# Fitting a nanobody to aspartate 1-decarboxylase

How can a binder cover a protein surface where oily and charged groups sit side by side? This site on bacterial aspartate 1-decarboxylase combines helical aspartates, valines on neighbouring strands, and lysines. Burying the valines can pay, but burying a charge without a partner is costly. All structures and outcomes here are computed predictions, and real binding may differ.

Target sequence: MLIRVCMAKIHRATVTQAELNYVGSITIDEDLLDASGMKPFQYVNITNISNAVFWQTYIMPGKRGEGTICLNGPPARLFQKGDKIIILAEAWLEPSELKDLNPVVVFVDDRNKVTEVKKHKAISN

Starting nanobody: DVQLQESGGGLVQAGGSLRLSCAASGSLDSFFNVGWWRQAPGKEREFVARILTGGNIKLADSVKGRFTISIDSAENTLALQMNRLKPEDTAVYYCFAKRADSYWGQGTQVTVSS

Here is the predicted structure of the unmutated complex.
């Protein structure tokens, strides 16, 4: 039996741009992808803290170091520059694999620069 | 403010080995990217190896199969094991760590004689 778990999270990132006339995706600075372990084309859940909107889309890599968080296509109507969001990557695993799951939470400043990376253990010792 | 200090450089004959170590004043686990760069005389600083938060390792093509990068969590040190050294590996080697800002060590000289 597979369960759905959080494998990585980018906490309180700031939306830098919303592009309606673009292919649907979320563009994320490669430094944030490096820090979180999230990959290009991986699906992620996006929660807008400002308005409680929930969206799902896939990742496109953004230029390293620019702090880009851009919502492309239809979600550009649900997000605006300055919104605070949570980006969450999921995994599906067997419960026996929880001992090997070390979720990563990435914290950022107002310019989306990594300030802290916390590694967790899904199973306490 | 984080300080990085390299050690383990020196003079070695071609074909020999060296192990570089980098000590950090803060926990290396707080960085999402840690690694090594090098600069030969008259050249720009070039990438050698790095480790990301999830353990993903990248090595420059010129050192693949010869160099190994690792972190010793107990000692809070970043290591570079350099085997089968060549004269073209001669350079100052810099420890690198990144989070919001980038931090560099002062460098350690590696000289490979033929």
């Amino acid at each position: 039996m597979l369960i759905r778990v959080c494998m990585a999270k980018i906490h309180r990132a700031t939306v830098t741009q919303a592009e309606l006339n673009y292919v649907g995706s979320i563009t994320i600075d490669e430094d944030l992808l490096d820090a979180s372990g999230m990959k290009p084309f991986q699906y992620v859940n996006i929660t807008n803290i400002s308005n409680a909107v929930f969206w799902q889309t896939y990742i496109m890599p953004g230029k390293r170091g620019e702090g880009t968080i851009c919502l492309n296509g239809p979600p550009a109507r649900l997000f605006q520059k300055g919104d605070k969001i949570i980006i969450l990557a999921e995994a599906w695993l067997e419960p026996s694999e929880l001992k090997d799951l070390n979720p990563v939470v990435v914290f950022v400043d107002d310019r989306n620069k990594v300030t802290e990376v916390k590694k967790h253990k899904a199973i306490s010792n | 403010d984080v300080q990085l200090q390299e050690s383990g450089g020196g003079l070695v004959q071609a074909g020999g080995s060296l192990r570089l170590s980098c000590a950090a004043s803060g926990s290396l686990d707080s960085f999402f990217n840690v690694g090594w760069w090098r600069q030969a005389p008259g050249k720009e600083r070039e990438f050698v190896a790095r480790i990301l938060t999830g353990g993903n390792i990248k090595l420059a093509d010129s050192v693949k199969g010869r160099f190994t990068i690792s972190i010793d969590s107990a000692e809070n040190t970043l290591a570079l094991q350099m085997n089968r050294l060549k004269p073209e590996d001669t350079a100052v080697y810099y420890c690198f760590a990144k989070r919001a800002d980038s931090y560099w060590g002062q460098g350690t000289q590696v000289t490979v004689s033929s």

Numbering runs sequentially along each chain, without an antibody scheme. At the start, the binder's Phe32 (CDR1) rests against the target's Asp31, Asp34, Ala35 and Val114. In CDR2, Leu52 meets the target's Asp34, and Thr53 its Val104, Val117 and Lys119. In CDR3, Lys98 forms a salt bridge with the target's Asp31, and Ala100 a backbone hydrogen bond with its Val114.

Each step makes substitutions in the best binder so far, the incumbent, and is compared with it.

## Step 1

What does A100P do in CDR3?

Result: It is predicted to be deleterious. Ala100 hydrogen-bonds to the target's Val114, backbone to backbone, whereas the proline variant has no reliable placement. Proline lacks an amide hydrogen and restricts the backbone, and either property could upset this pairing.

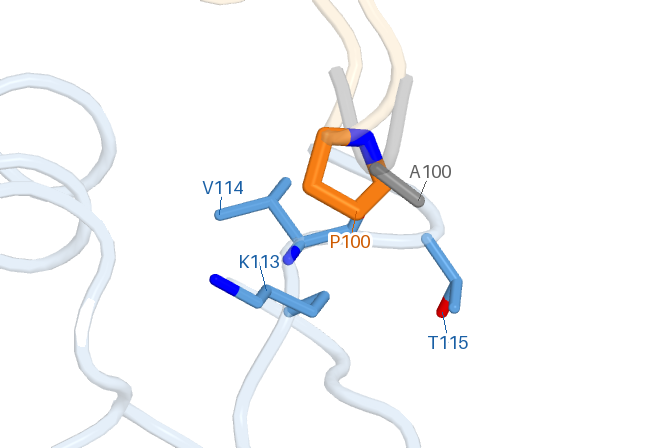
A100P overlaid on the earlier pose near Lys113, Val114 and Thr115, with the old side chain gray, the new one orange and target residues blue. Dashes in these pictures mark polar contacts in a single prediction; the discussion ignores those that don't recur across predictions.

## Step 2

How do F32Y and K98R fare together?

Result: The pair is inferior by the score. Phe32's packing and Lys98's salt bridge both involve the target's Asp31, and changing them leaves the binding mode uncertain. Tyrosine adds a hydroxyl and arginine a broader charged group, but their effects cannot be separated.

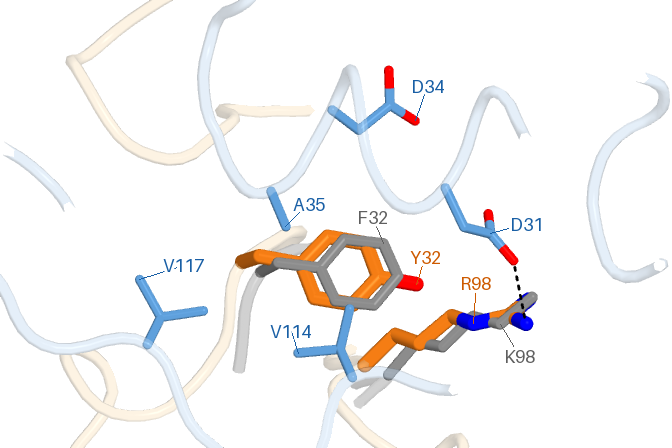
F32Y and K98R with the target's Asp31, Asp34, Ala35 and Val114.

## Step 3

What follows from R99Y in CDR3?

Result: Predicted affinity falls. Arg99 only grazes the target's Val114, yet with tyrosine there is no dependable pose. A rigid ring may fit poorly where a flexible chain can bend away.

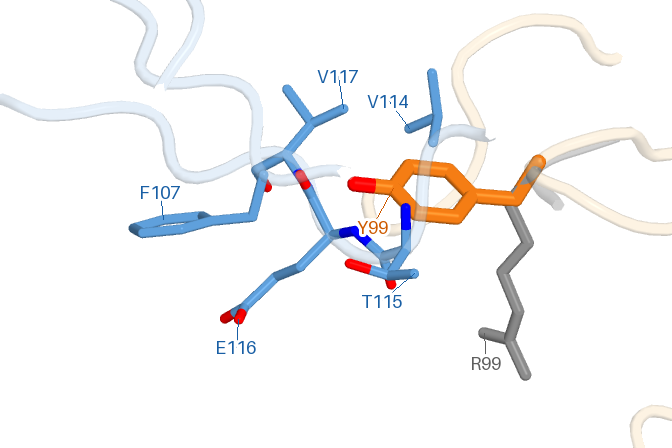
R99Y overlaid on the earlier pose near the target's Val114, Thr115 and Glu116.

## Step 4

How does R99F, the ring without a hydroxyl, compare?

Result: It is predicted to be damaging. Arginine's glancing contact with the target's Val114 again gives way to an uncertain complex. The ring, common to both variants, is a likelier obstacle than the hydroxyl.

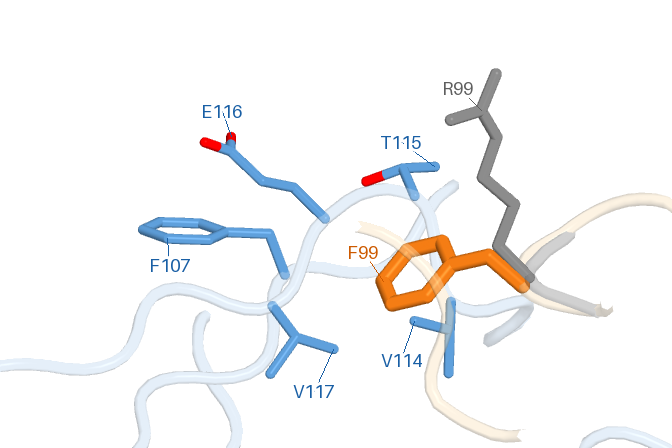
R99F overlaid on the earlier pose near the target's Phe107, Val114 and Thr115.

## Step 5

What is the effect of F32W in CDR1?

Result: The variant is inferior by the score. Phe32 lies between the target's helix and Val114, while the tryptophan variant cannot be placed with confidence. The double ring may be too large for that space.

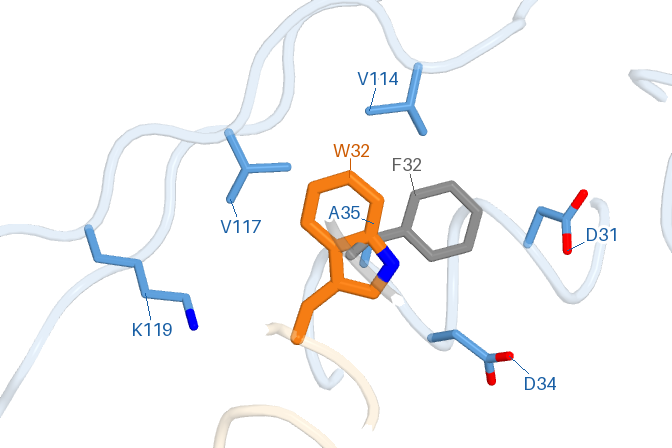
F32W with the target's Asp31, Asp34, Ala35 and Val114.

## Step 6

What happens with F32D?

Result: Predicted affinity drops, and no trustworthy pose emerges. Aspartate removes the ring that covers the target's Ala35 and Val114, and would put a negative charge near its Asp31 and Asp34. Lost packing and repulsion probably both contribute.

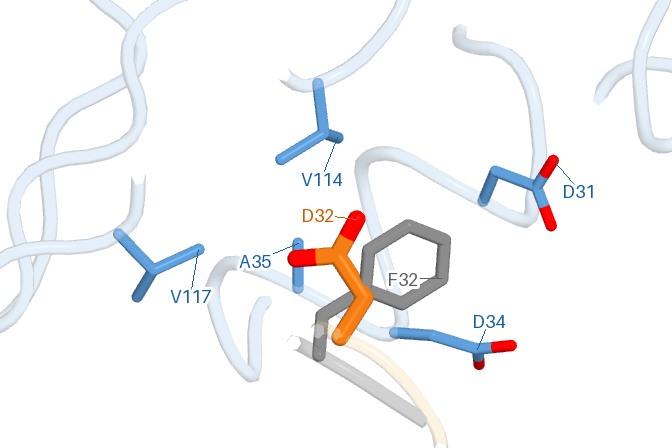
F32D overlaid on the earlier pose near the target's Asp31, Asp34 and Ala35.

## Step 7

How does T53K in CDR2 fare?

Result: It is predicted to be deleterious. Thr53 sits against the target's Val104, Val117 and Lys119, but the lysine variant finds no clear position. A long, positive side chain plausibly suits neither the valines nor another lysine.

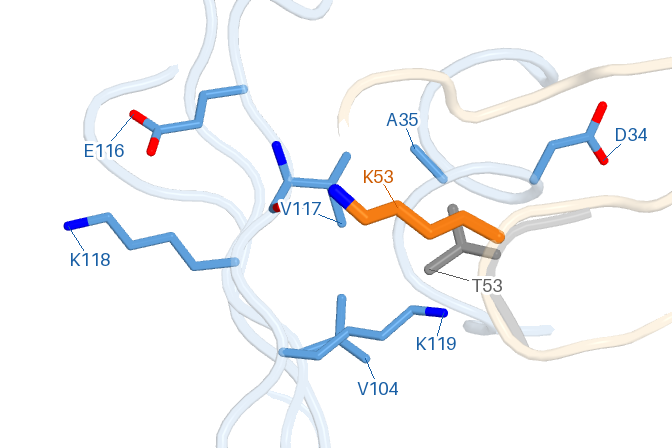
T53K overlaid on the earlier pose near the target's Val104, Val117 and Lys119.

## Step 8

What does N56E do in CDR2?

Result: It is predicted to be beneficial and is carried forward. Asn56 has no lasting contact with the target, whereas Glu56 forms a salt bridge with Lys39 in a target loop. Complementary charge and extra reach likely let an idle position join the interface.

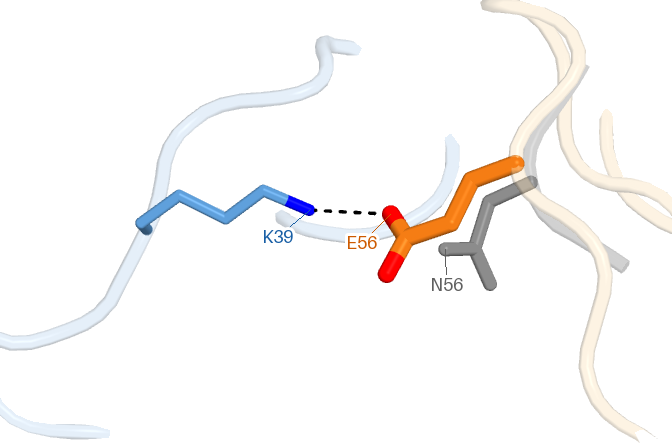
N56E with the target's Lys39.

## Step 9

What follows from R99I?

Result: Predicted affinity rises, and Ile99 joins Glu56 in the incumbent. Where arginine merely brushes the target's Val114, isoleucine nestles against Val114 and Thr115. A compact aliphatic group seems to suit this surface better than the rings do, although those were tried before N56E.

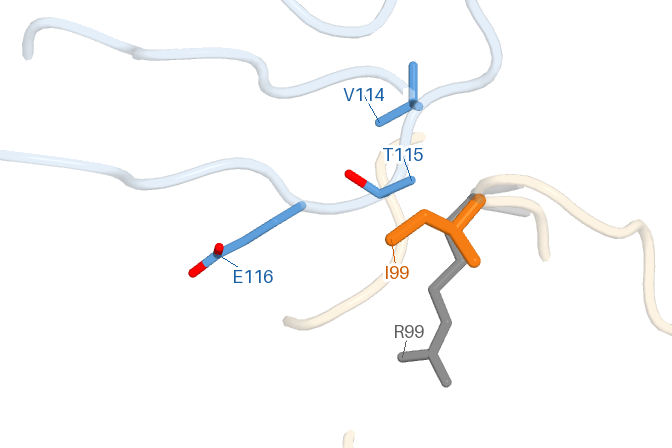
R99I with the target's Val114, Thr115 and Glu116.

## Step 10

What is the effect of T53I?

Result: It is predicted to be severely damaging, and the pose becomes unreliable. In this incumbent, Thr53 hydrogen-bonds to the backbone of the target's Ala35 and touches Ala35, Val104 and Lys119. Isoleucine lacks the hydroxyl and is bulkier, so it may not fit this arrangement of the loop.

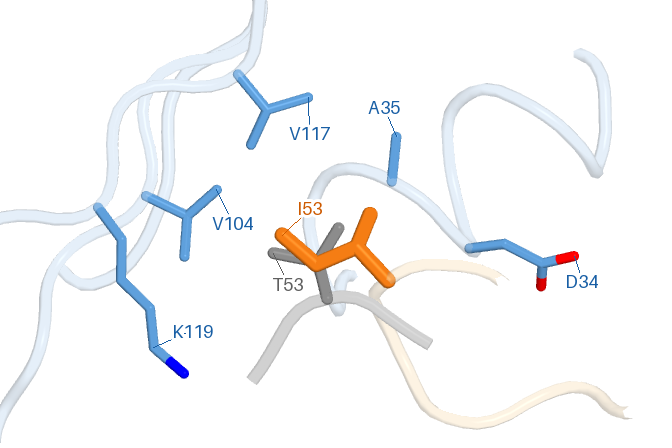
T53I with the target's Ala35, Val104 and Lys119.

## Step 11

How do F32E and A100M fare together?

Result: The pair is far inferior by the score, with no credible placement. Glutamate would replace Phe32's packing with an acid beside the target's aspartates, recalling F32D. Methionine could in principle keep Ala100's backbone bond to the target's Val114, but its own effect is unknown.

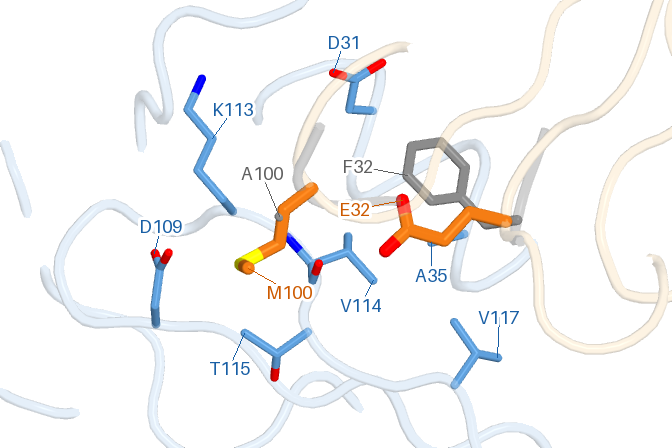
F32E and A100M overlaid on the earlier pose near the target's Asp31, Lys113 and Val114.

## Step 12

What happens with L52F in CDR2?

Result: Predicted affinity falls steeply. Leu52 leans on the target's Asp34, while the phenylalanine variant has no settled binding mode. Both are hydrophobic, so size or shape is the likely difficulty.

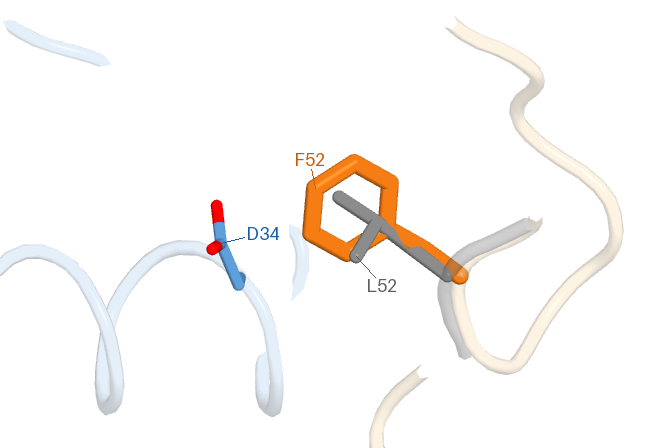
L52F overlaid on the earlier pose near the target's Asp34.

## Step 13

What does E56D, a shorter acid, do?

Result: It is predicted to be neutral, and the incumbent keeps Glu56. The salt bridge to the target's Lys39 dwindles to a faint contact, and the binder's Thr53 loses its hydrogen bond to Ala35. The contacts do not explain why this costs so little; perhaps the charge helps even without close pairing.

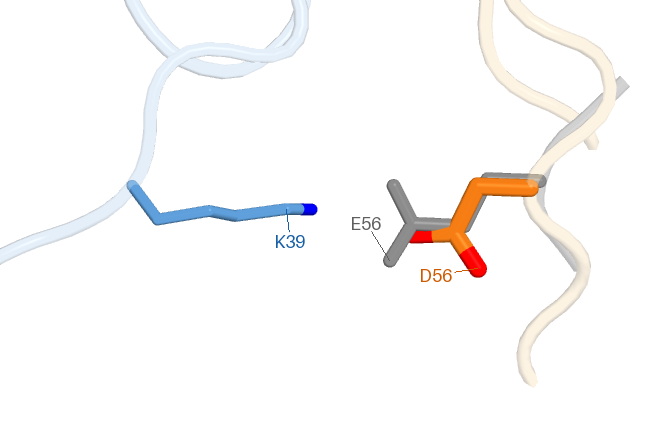
E56D with the target's Lys39.

## Step 14

What follows from G54I in CDR2 together with A100R?

Result: The pair is predicted to be advantageous, and both enter the incumbent. Gly54 has no stable contact, whereas Ile54 meets the target's Val104. Arg100 keeps the backbone bond to the target's Val114, lies against Lys113 and forms a salt bridge with Asp109. Meanwhile, the binder's Thr53 gives up its Ala35 hydrogen bond and its Val104 contact. The added packing, the charge pairing or both could explain the gain.

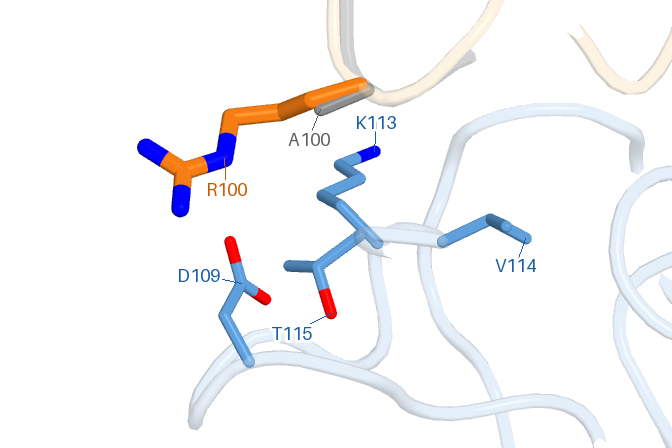
A100R with the target's Asp109, Lys113 and Val114.

## Step 15

How does T53I fare in this incumbent?

Result: It is superior by the score and is retained. Thr53 now touches only the target's Val117. Ile53 lies against both Val117 and Lys119, and its backbone hydrogen-bonds to Lys119. The neighbouring Ile54 shifts from the target's Val104 to Gly37.

The same substitution is severely damaging in step 10, so context matters. Step 14 has plausibly repositioned the loop, leaving room for isoleucine and no job for the hydroxyl. The Ala35 bond is unlikely to be the whole explanation, since step 13 loses it without a clear penalty.

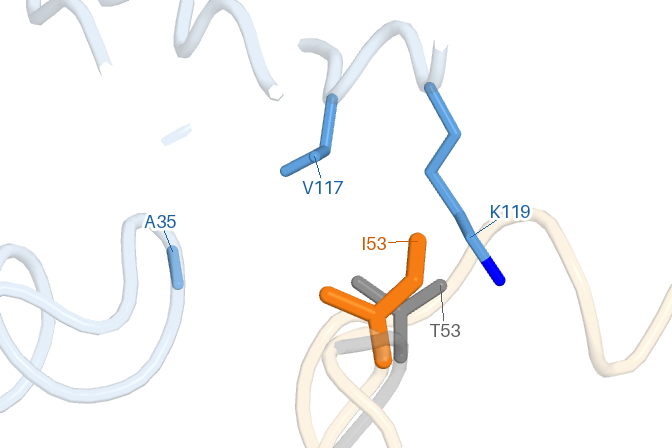
T53I with the target's Ala35, Val117 and Lys119.

## Step 16

What is the effect of L52D?

Result: It is predicted to be strongly deleterious, leaving the pose in doubt. Leu52's nonpolar contact with the target's Asp34 would become a meeting of like charges. Taken with L52F, this suggests that the position needs both leucine's shape and its neutrality.

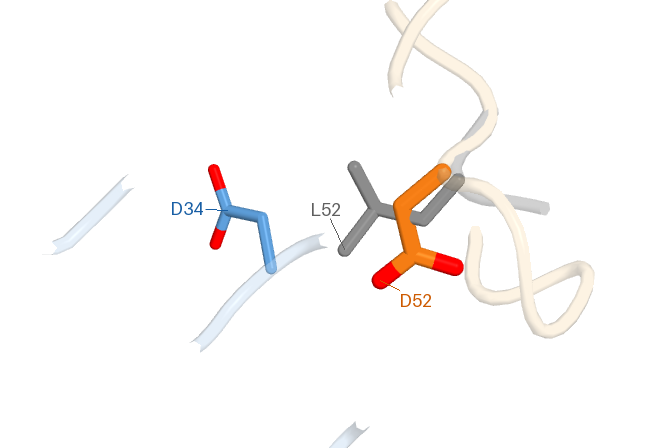
L52D overlaid on the earlier pose near the target's Asp34.

## Step 17

What happens with I99L?

Result: It is predicted to be tolerated, with essentially no change, so Ile99 stays. Leucine covers the target's Val114 and Thr115 just as isoleucine does. Aliphatic bulk appears to matter more here than where the chain branches.

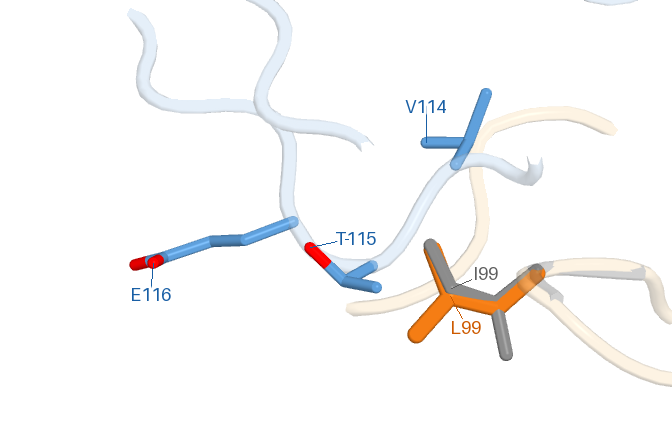
I99L with the target's Val114, Thr115 and Glu116.

## The resulting design

The best design comes from step 15 and carries T53I, G54I, N56E, R99I and A100R. It is far superior to the start by the score, and its interface is predicted with confidence.

Final nanobody: DVQLQESGGGLVQAGGSLRLSCAASGSLDSFFNVGWWRQAPGKEREFVARILIIGEIKLADSVKGRFTISIDSAENTLALQMNRLKPEDTAVYYCFAKIRDSYWGQGTQVTVSS

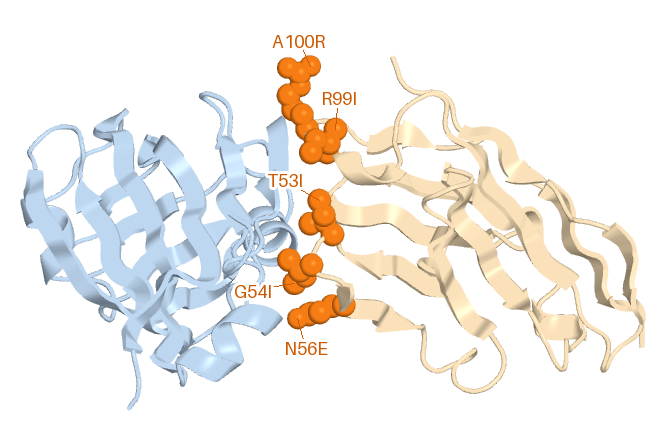
The final complex, with the target pale blue, the binder pale orange and side chains that differ from the start as orange spheres.

## What this target wants

At the target's helix, the predictions favor keeping the binder's Phe32 across Asp31, Asp34, Ala35 and Val114, Leu52 against Asp34, and Lys98 paired with Asp31. Lys98 is never varied alone, so its role rests on its modelled contact.

Along the target's strands, they favor medium aliphatic side chains. Binder position 99 takes isoleucine or leucine against Val114 and Thr115. Position 53 takes isoleucine against Val117 and Lys119, but among these variants only once Ile54 and Arg100 are present.

At the target's loops, they favor an acid at binder position 56, facing Lys39. Ile54 by Gly37 and Arg100 by Lys113 are supported only as a pair. Arg100's salt bridge to Asp109 does not persist in the final model, whereas its backbone bond to Val114 does.

The predictions disfavor acids or larger side chains at binder positions 32 and 52, aromatic rings at 99, lysine at 53 and proline at 100.